The target is a thioredoxin domain-containing protein from Flavobacteriaceae, or possibly one domain of it. Its binding site has two parts: a largely hydrophobic N-terminal helix, and a patch of loops and helix where tryptophans lie among polar and charged residues.

Target sequence: MIKKMIKKIGVIFAVSLALLSCSSQSPTEFSKEALADVFVAINTKEEVPFKDILAKNKGKKILIDVWASWCTDCLENLPAVKKAQEENPEMVFLYLSLDRKLEDWHSSVERLNIKGQHYFMQSGWEGSFAKFLGLSWIPRYLLIDEQGKIVVFNQTKVSAILMAKNVKK

Starting binder, a 72-residue minibinder: QTILEYQEAFYRYKMKLRNGEFDFDEEFEDYVDVALELMKYFQKEGQVEFFLRVFNSLIKVIKLYLEYLENQ

All structures and binding effects here are model predictions, and experiments might show something different.

In the starting complex, binder helix 1 runs across target W70, T72, D73, W125 and W137, with salt bridges to target D73, E76 and R100. Helices 2 and 3 hold the target's N-terminal helix and also reach its W137. Each variant is made from the baseline, meaning the best design so far, and is compared with it.

With L4Y, the binder is predicted to bind the target far more tightly. The leucine in helix 1 rests against target W70 and W125. Tyrosine gives up W70, keeps W125 and adds a hydrogen bond to target E126, while binder Y11 and K14 gain contacts with target T72. An aromatic ring with a polar tip plausibly suits a spot where a tryptophan adjoins a carboxylate. This variant becomes the baseline.

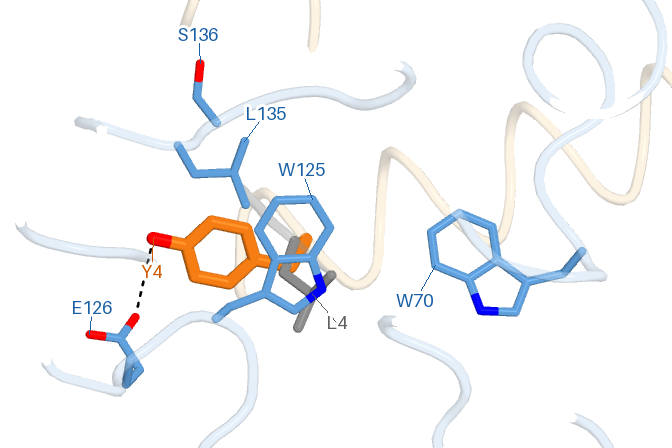
L4Y beside target W70, W125, E126, L135 and S136, with the old side chain gray, the new one orange and target residues blue. In every panel, a dashed line is a polar contact in that particular model; only those that persist from model to model count as bonds in the text.

Y4I likely makes a far poorer binder than the baseline. Isoleucine still meets target W125 but cannot hydrogen-bond to E126, and the salt bridge from binder R18 to target E76 also disappears. Hydrophobic contact alone seems not to replace what tyrosine offers, and Y4 stays.

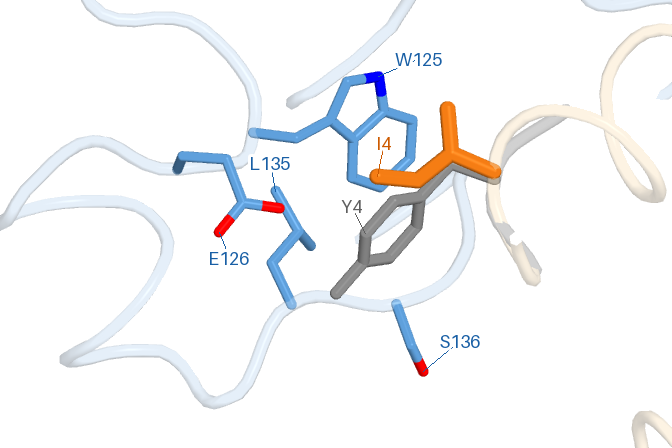
Y4I with target W125, E126, L135 and S136.

Carrying Y4G, the binder is expected to attach much less firmly. Without a side chain, position 4 only grazes target W125 and loses its bond to E126, and binder Y11 and K14 lose the contacts they had gained with target T72. Glycine also tends to destabilize helices, which may add to the cost.

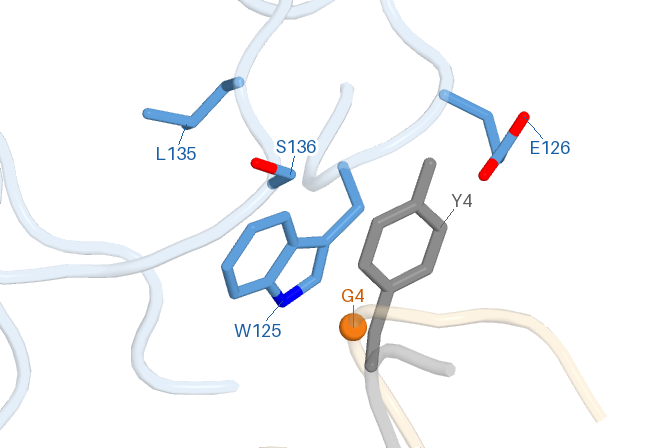
Y4G near target W125, E126, L135 and S136.

Under K40Y, computed affinity holds about steady. The lysine in helix 2 leans on target I12, whereas tyrosine finds no lasting partner. Elsewhere, binder F28 picks up target M1. The lysine's contact appears to be either minor or readily offset, and the baseline is unchanged.

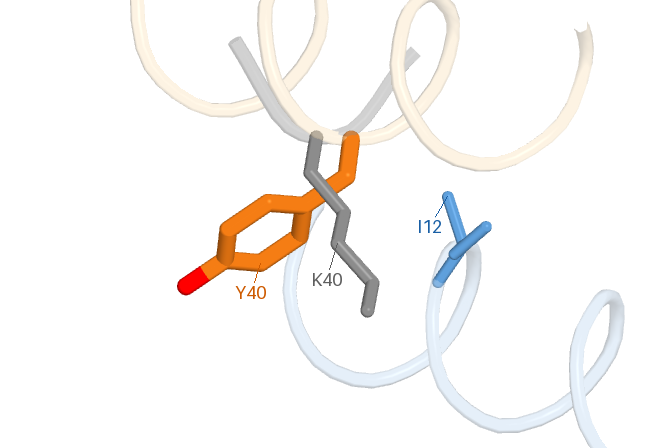
K40Y and target I12.

With F55I, predicted affinity stays roughly where it is. The phenylalanine in helix 3 lies against I9 and F13 of the target's N-terminal helix, and the smaller isoleucine has no consistent contact with the target. Hydrophobic contact thus disappears at no evident cost, a reminder that a residue can sit in an interface without contributing much. F55 is retained.

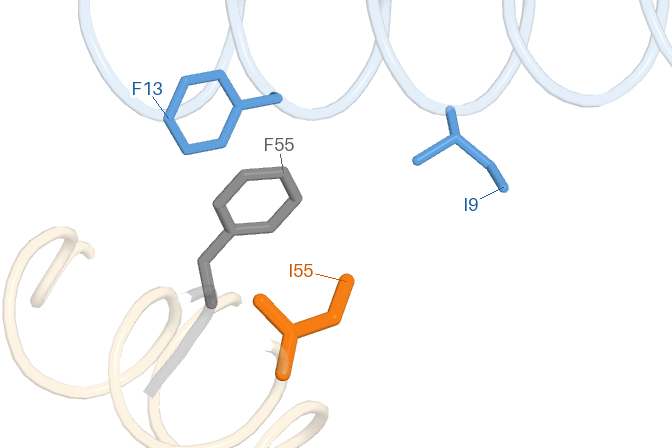
F55I beside target I9 and F13.

The next substitution is Y4A, and modelled affinity worsens sharply. Alanine still touches target W125, but the ring and the hydrogen bond to E126 are gone. Because alanine favors helices, backbone flexibility cannot be the whole explanation at this position. Leucine, isoleucine, glycine and alanine all fall well short of tyrosine, which points to its ring, its hydroxyl or both.

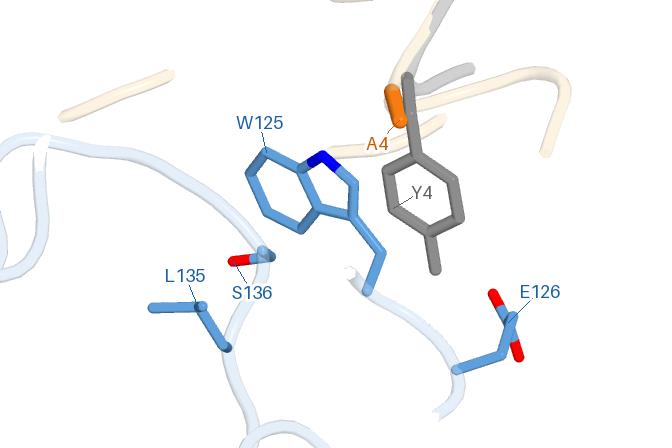
Y4A with target W125, E126, L135 and S136.

With K40Q, the binder appears in the model to bind about as tightly as the baseline. Glutamine preserves the contact with target I12. Nearby, binder L36 loses I12 as binder Q43 gains target I12 and V15, and binder F28 reaches target M1. Contacts along this helix seem to be redistributed without net benefit, and the substitution is not kept.

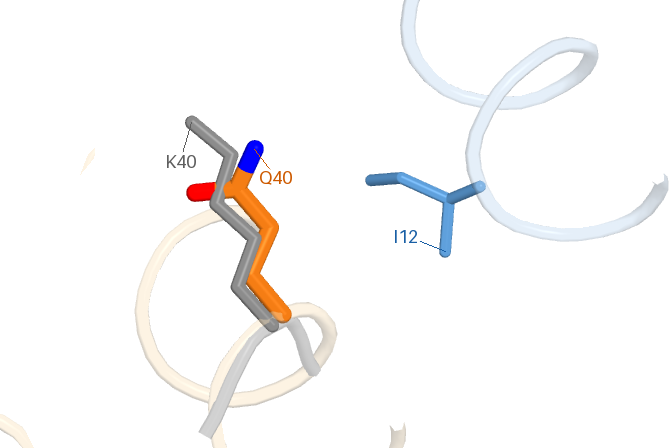
K40Q next to target I12.

F51Y gives a binder predicted to be on par with the baseline. The phenylalanine in helix 3 sits against target I12, F13 and S16. Tyrosine loses F13 but forms hydrogen bonds to S16 and the backbone of I12. A hydroxyl must give up bonds to water to make such contacts, which may be why they bring no clear gain. F51 remains.

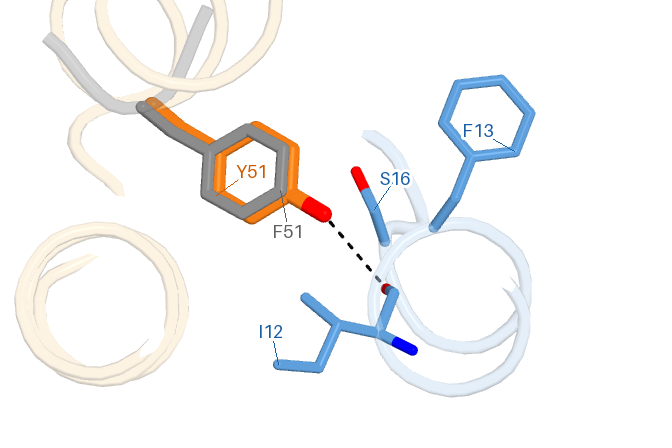
F51Y among target I12, F13 and S16.

Carrying V48L, the binder is expected to attach with about equal firmness. The valine in helix 3 only brushes target L19, and leucine, although larger, makes no persistent contact. The position appears peripheral, and the baseline keeps its valine.

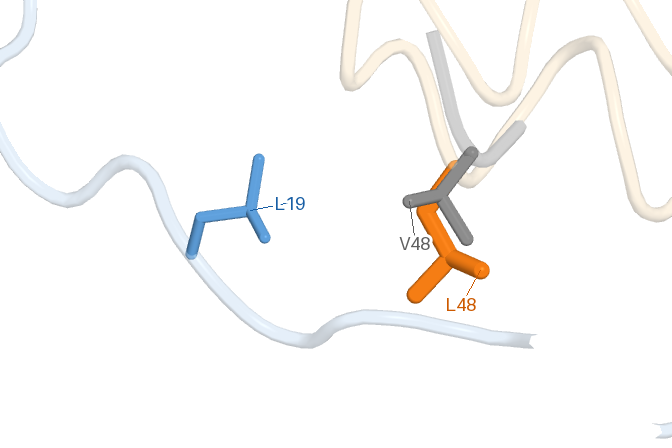
V48L near target L19.

Under Y11Q, predicted affinity goes up. The tyrosine in helix 1 spans target W70, C71, T72, D73 and W137, with hydrogen bonds that include D73, W137 and the backbone of I138. Glutamine relinquishes W137 and I138 but stays against W70, C71 and D73. It keeps the bond to the D73 side chain and adds bonds to the backbone of T72 and D73, while the backbone of binder M15 gains one to target T72. A compact amide, able both to donate and to accept hydrogen bonds, probably fits this stretch of backbone better. Y11Q joins L4Y in the baseline.

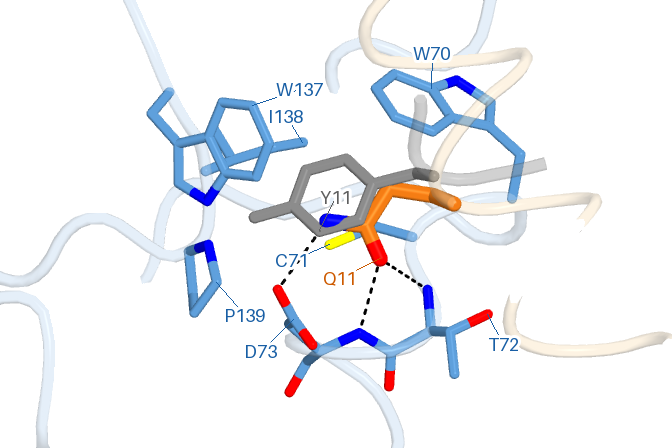
Y11Q with target W70, C71, T72, D73, W137 and I138.

Affinity is expected to decrease with R12Y. The arginine in helix 1 lies against target W70, whereas tyrosine makes no stable contact. New contacts elsewhere, including a hydrogen bond from binder E49 to target T156, do not make up the difference. Arginine's long chain and flat cationic end often pair well with tryptophan, and that pairing may be what is missed.

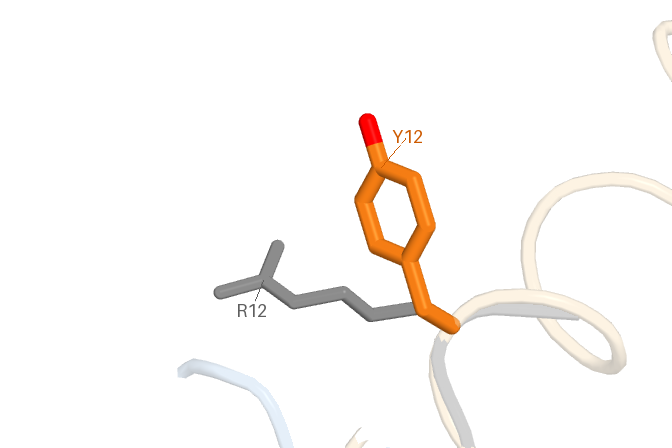
R12Y, with the old binder overlaid on the new pose and no target residue close enough to draw.

For Y41K, the prediction is weaker affinity. Both tyrosine and lysine at this helix 2 position make only glancing contact with target S136, and no other contact changes. The contacts do not explain the loss, and Y41 stays.

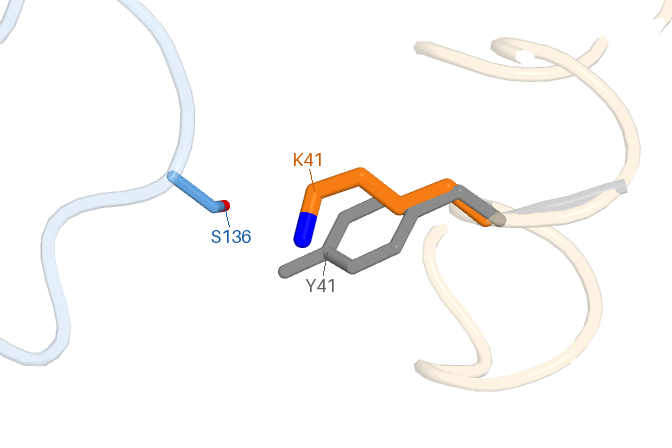
Y41K near target S136, with the old binder overlaid on the new pose.

With Q11W, the modelled binder holds the target far less tightly. Tryptophan covers target W70, C71 and D73 and reaches W137, but makes none of glutamine's hydrogen bonds. The bonds from binder M15 to target T72 and from binder Y4 to target E126 vanish too. Taken with the tyrosine result, this suggests that position 11 rewards well-placed polar groups more than aromatic surface.

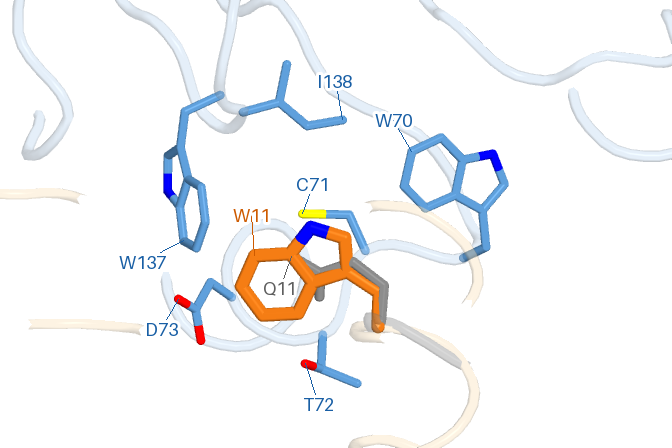
Q11W with target W70, C71, T72, D73 and W137, the old binder superposed on the new pose.

Q7V yields a binder likely on par with the baseline. The glutamine in helix 1 lies among target W70, W125 and W137 and hydrogen-bonds to the backbone of S136 and I138. Valine retains only the contacts with W125 and W137. Among several shifts elsewhere, binder E8 gains a hydrogen bond to target W125 and binder Y4 loses its bond to E126. Glutamine's polar contacts seem replaceable, but valine brings no clear advantage and is not adopted.

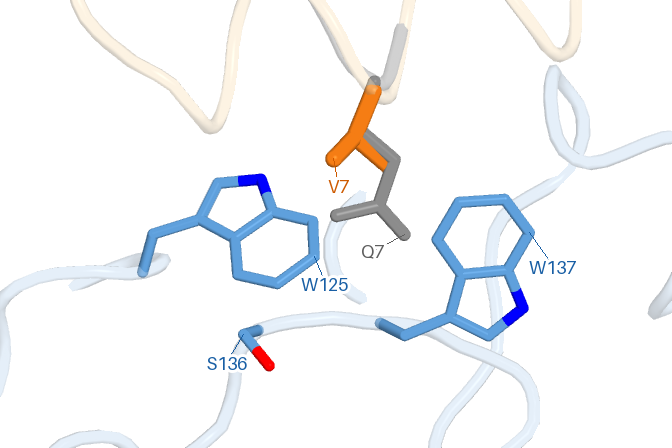
Q7V beside target W125, S136 and W137, with the old binder overlaid on the new pose.

Carrying E8V, the binder is predicted to attach less firmly. Valine maintains this helix 1 position's contact with target W70 but cannot form glutamate's salt bridge to target R100. Binder R12 also loses touch with W70. Either loss could contribute, and E8 is retained.

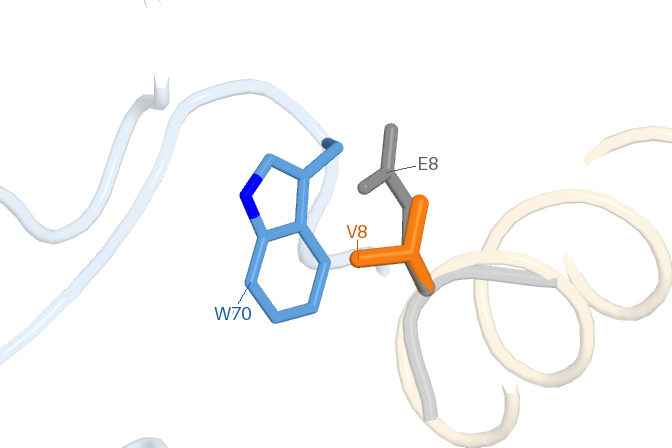
E8V next to target W70, with the old binder superposed on the new pose.

Under E8D, computed affinity goes down steeply. Aspartate keeps both the contact with target W70 and the salt bridge to R100, so the contacts alone do not account for the drop. The shorter side chain may satisfy these partners only in a less favorable geometry. Since aspartate costs more than uncharged valine, negative charge by itself is evidently not enough.

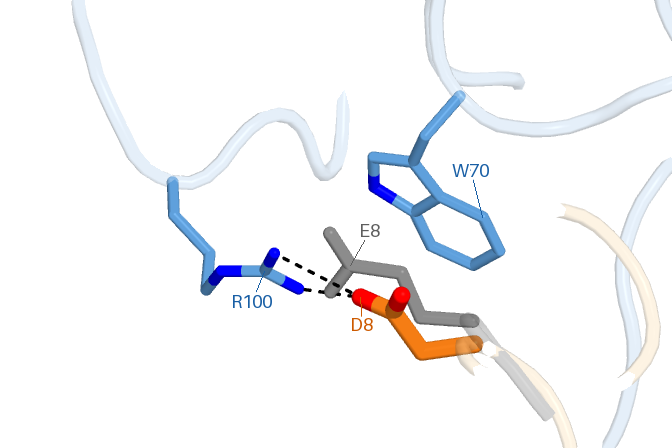
E8D with target W70 and R100.

With Q7F, affinity is expected to increase. Phenylalanine forfeits the hydrogen bonds to the backbone of target S136 and I138, and nestles among W70, W125, W137 and I138. Binder R53 gains contact with target W137 as binder F10 and L38 lose it. Valine merely matches glutamine here, so the benefit probably comes from a larger, aromatic surface among the tryptophans. The gain comes even though binder Y4 loses its hydrogen bond to target E126, suggesting that this bond is not essential. Q7F enters the baseline.

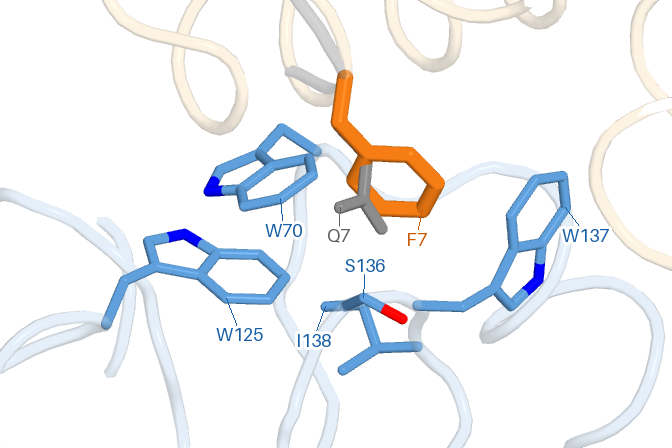
Q7F among target W70, W125, S136, W137 and I138, with the old binder overlaid on the new pose.

For E5D, predicted affinity is essentially maintained. The glutamate in helix 1 scarcely reaches target R100, while aspartate forms a salt bridge with it, and binder Q43 loses contact with target L19. Binder E8 already pairs with R100, so another carboxylate may have little to add. The substitution is not carried forward.

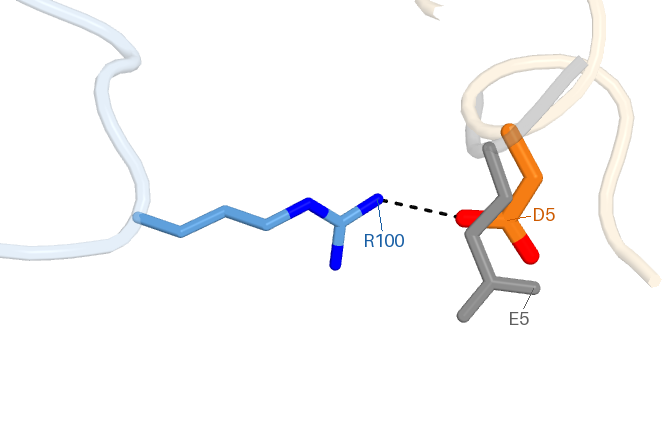
E5D beside target R100.

The best design overall is L4Y+Q7F+Y11Q. It is predicted to bind far better than the starting binder, and its interface is modelled with confidence.

Final sequence: QTIYEYFEAFQRYKMKLRNGEFDFDEEFEDYVDVALELMKYFQKEGQVEFFLRVFNSLIKVIKLYLEYLENQ

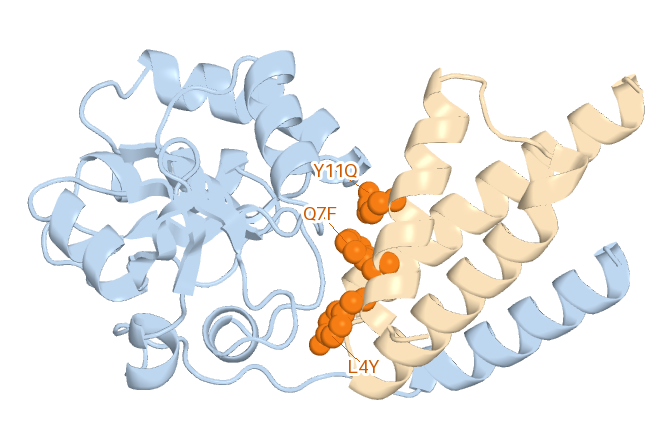
The final complex, with the target pale blue, the binder pale orange and the side chains of L4Y+Q7F+Y11Q as orange spheres.

The predictions favor a binder whose helix 1 closely matches the target's tryptophan-rich patch. They prefer tyrosine at binder position 4, against target W125 and E126, and phenylalanine at position 7, among target W70, W125, W137 and I138. Position 11 does best with glutamine, hydrogen-bonded to target T72 and D73. Glutamate at position 8 and arginine at position 12 are worth keeping beside target W70, with the glutamate also bridging to target R100. Binder K14 and R18 pair with target D73 and E76, although no variant tests them.

Helices 2 and 3 supply a mostly hydrophobic face for the target's N-terminal helix. The substitutions tried at binder positions 40, 48, 51 and 55 make little predicted difference, while position 41 prefers tyrosine to lysine for reasons that remain unclear. In helix 1, the predictions argue against small or aliphatic residues at position 4, valine or aspartate at 8, tryptophan at 11 and tyrosine at 12.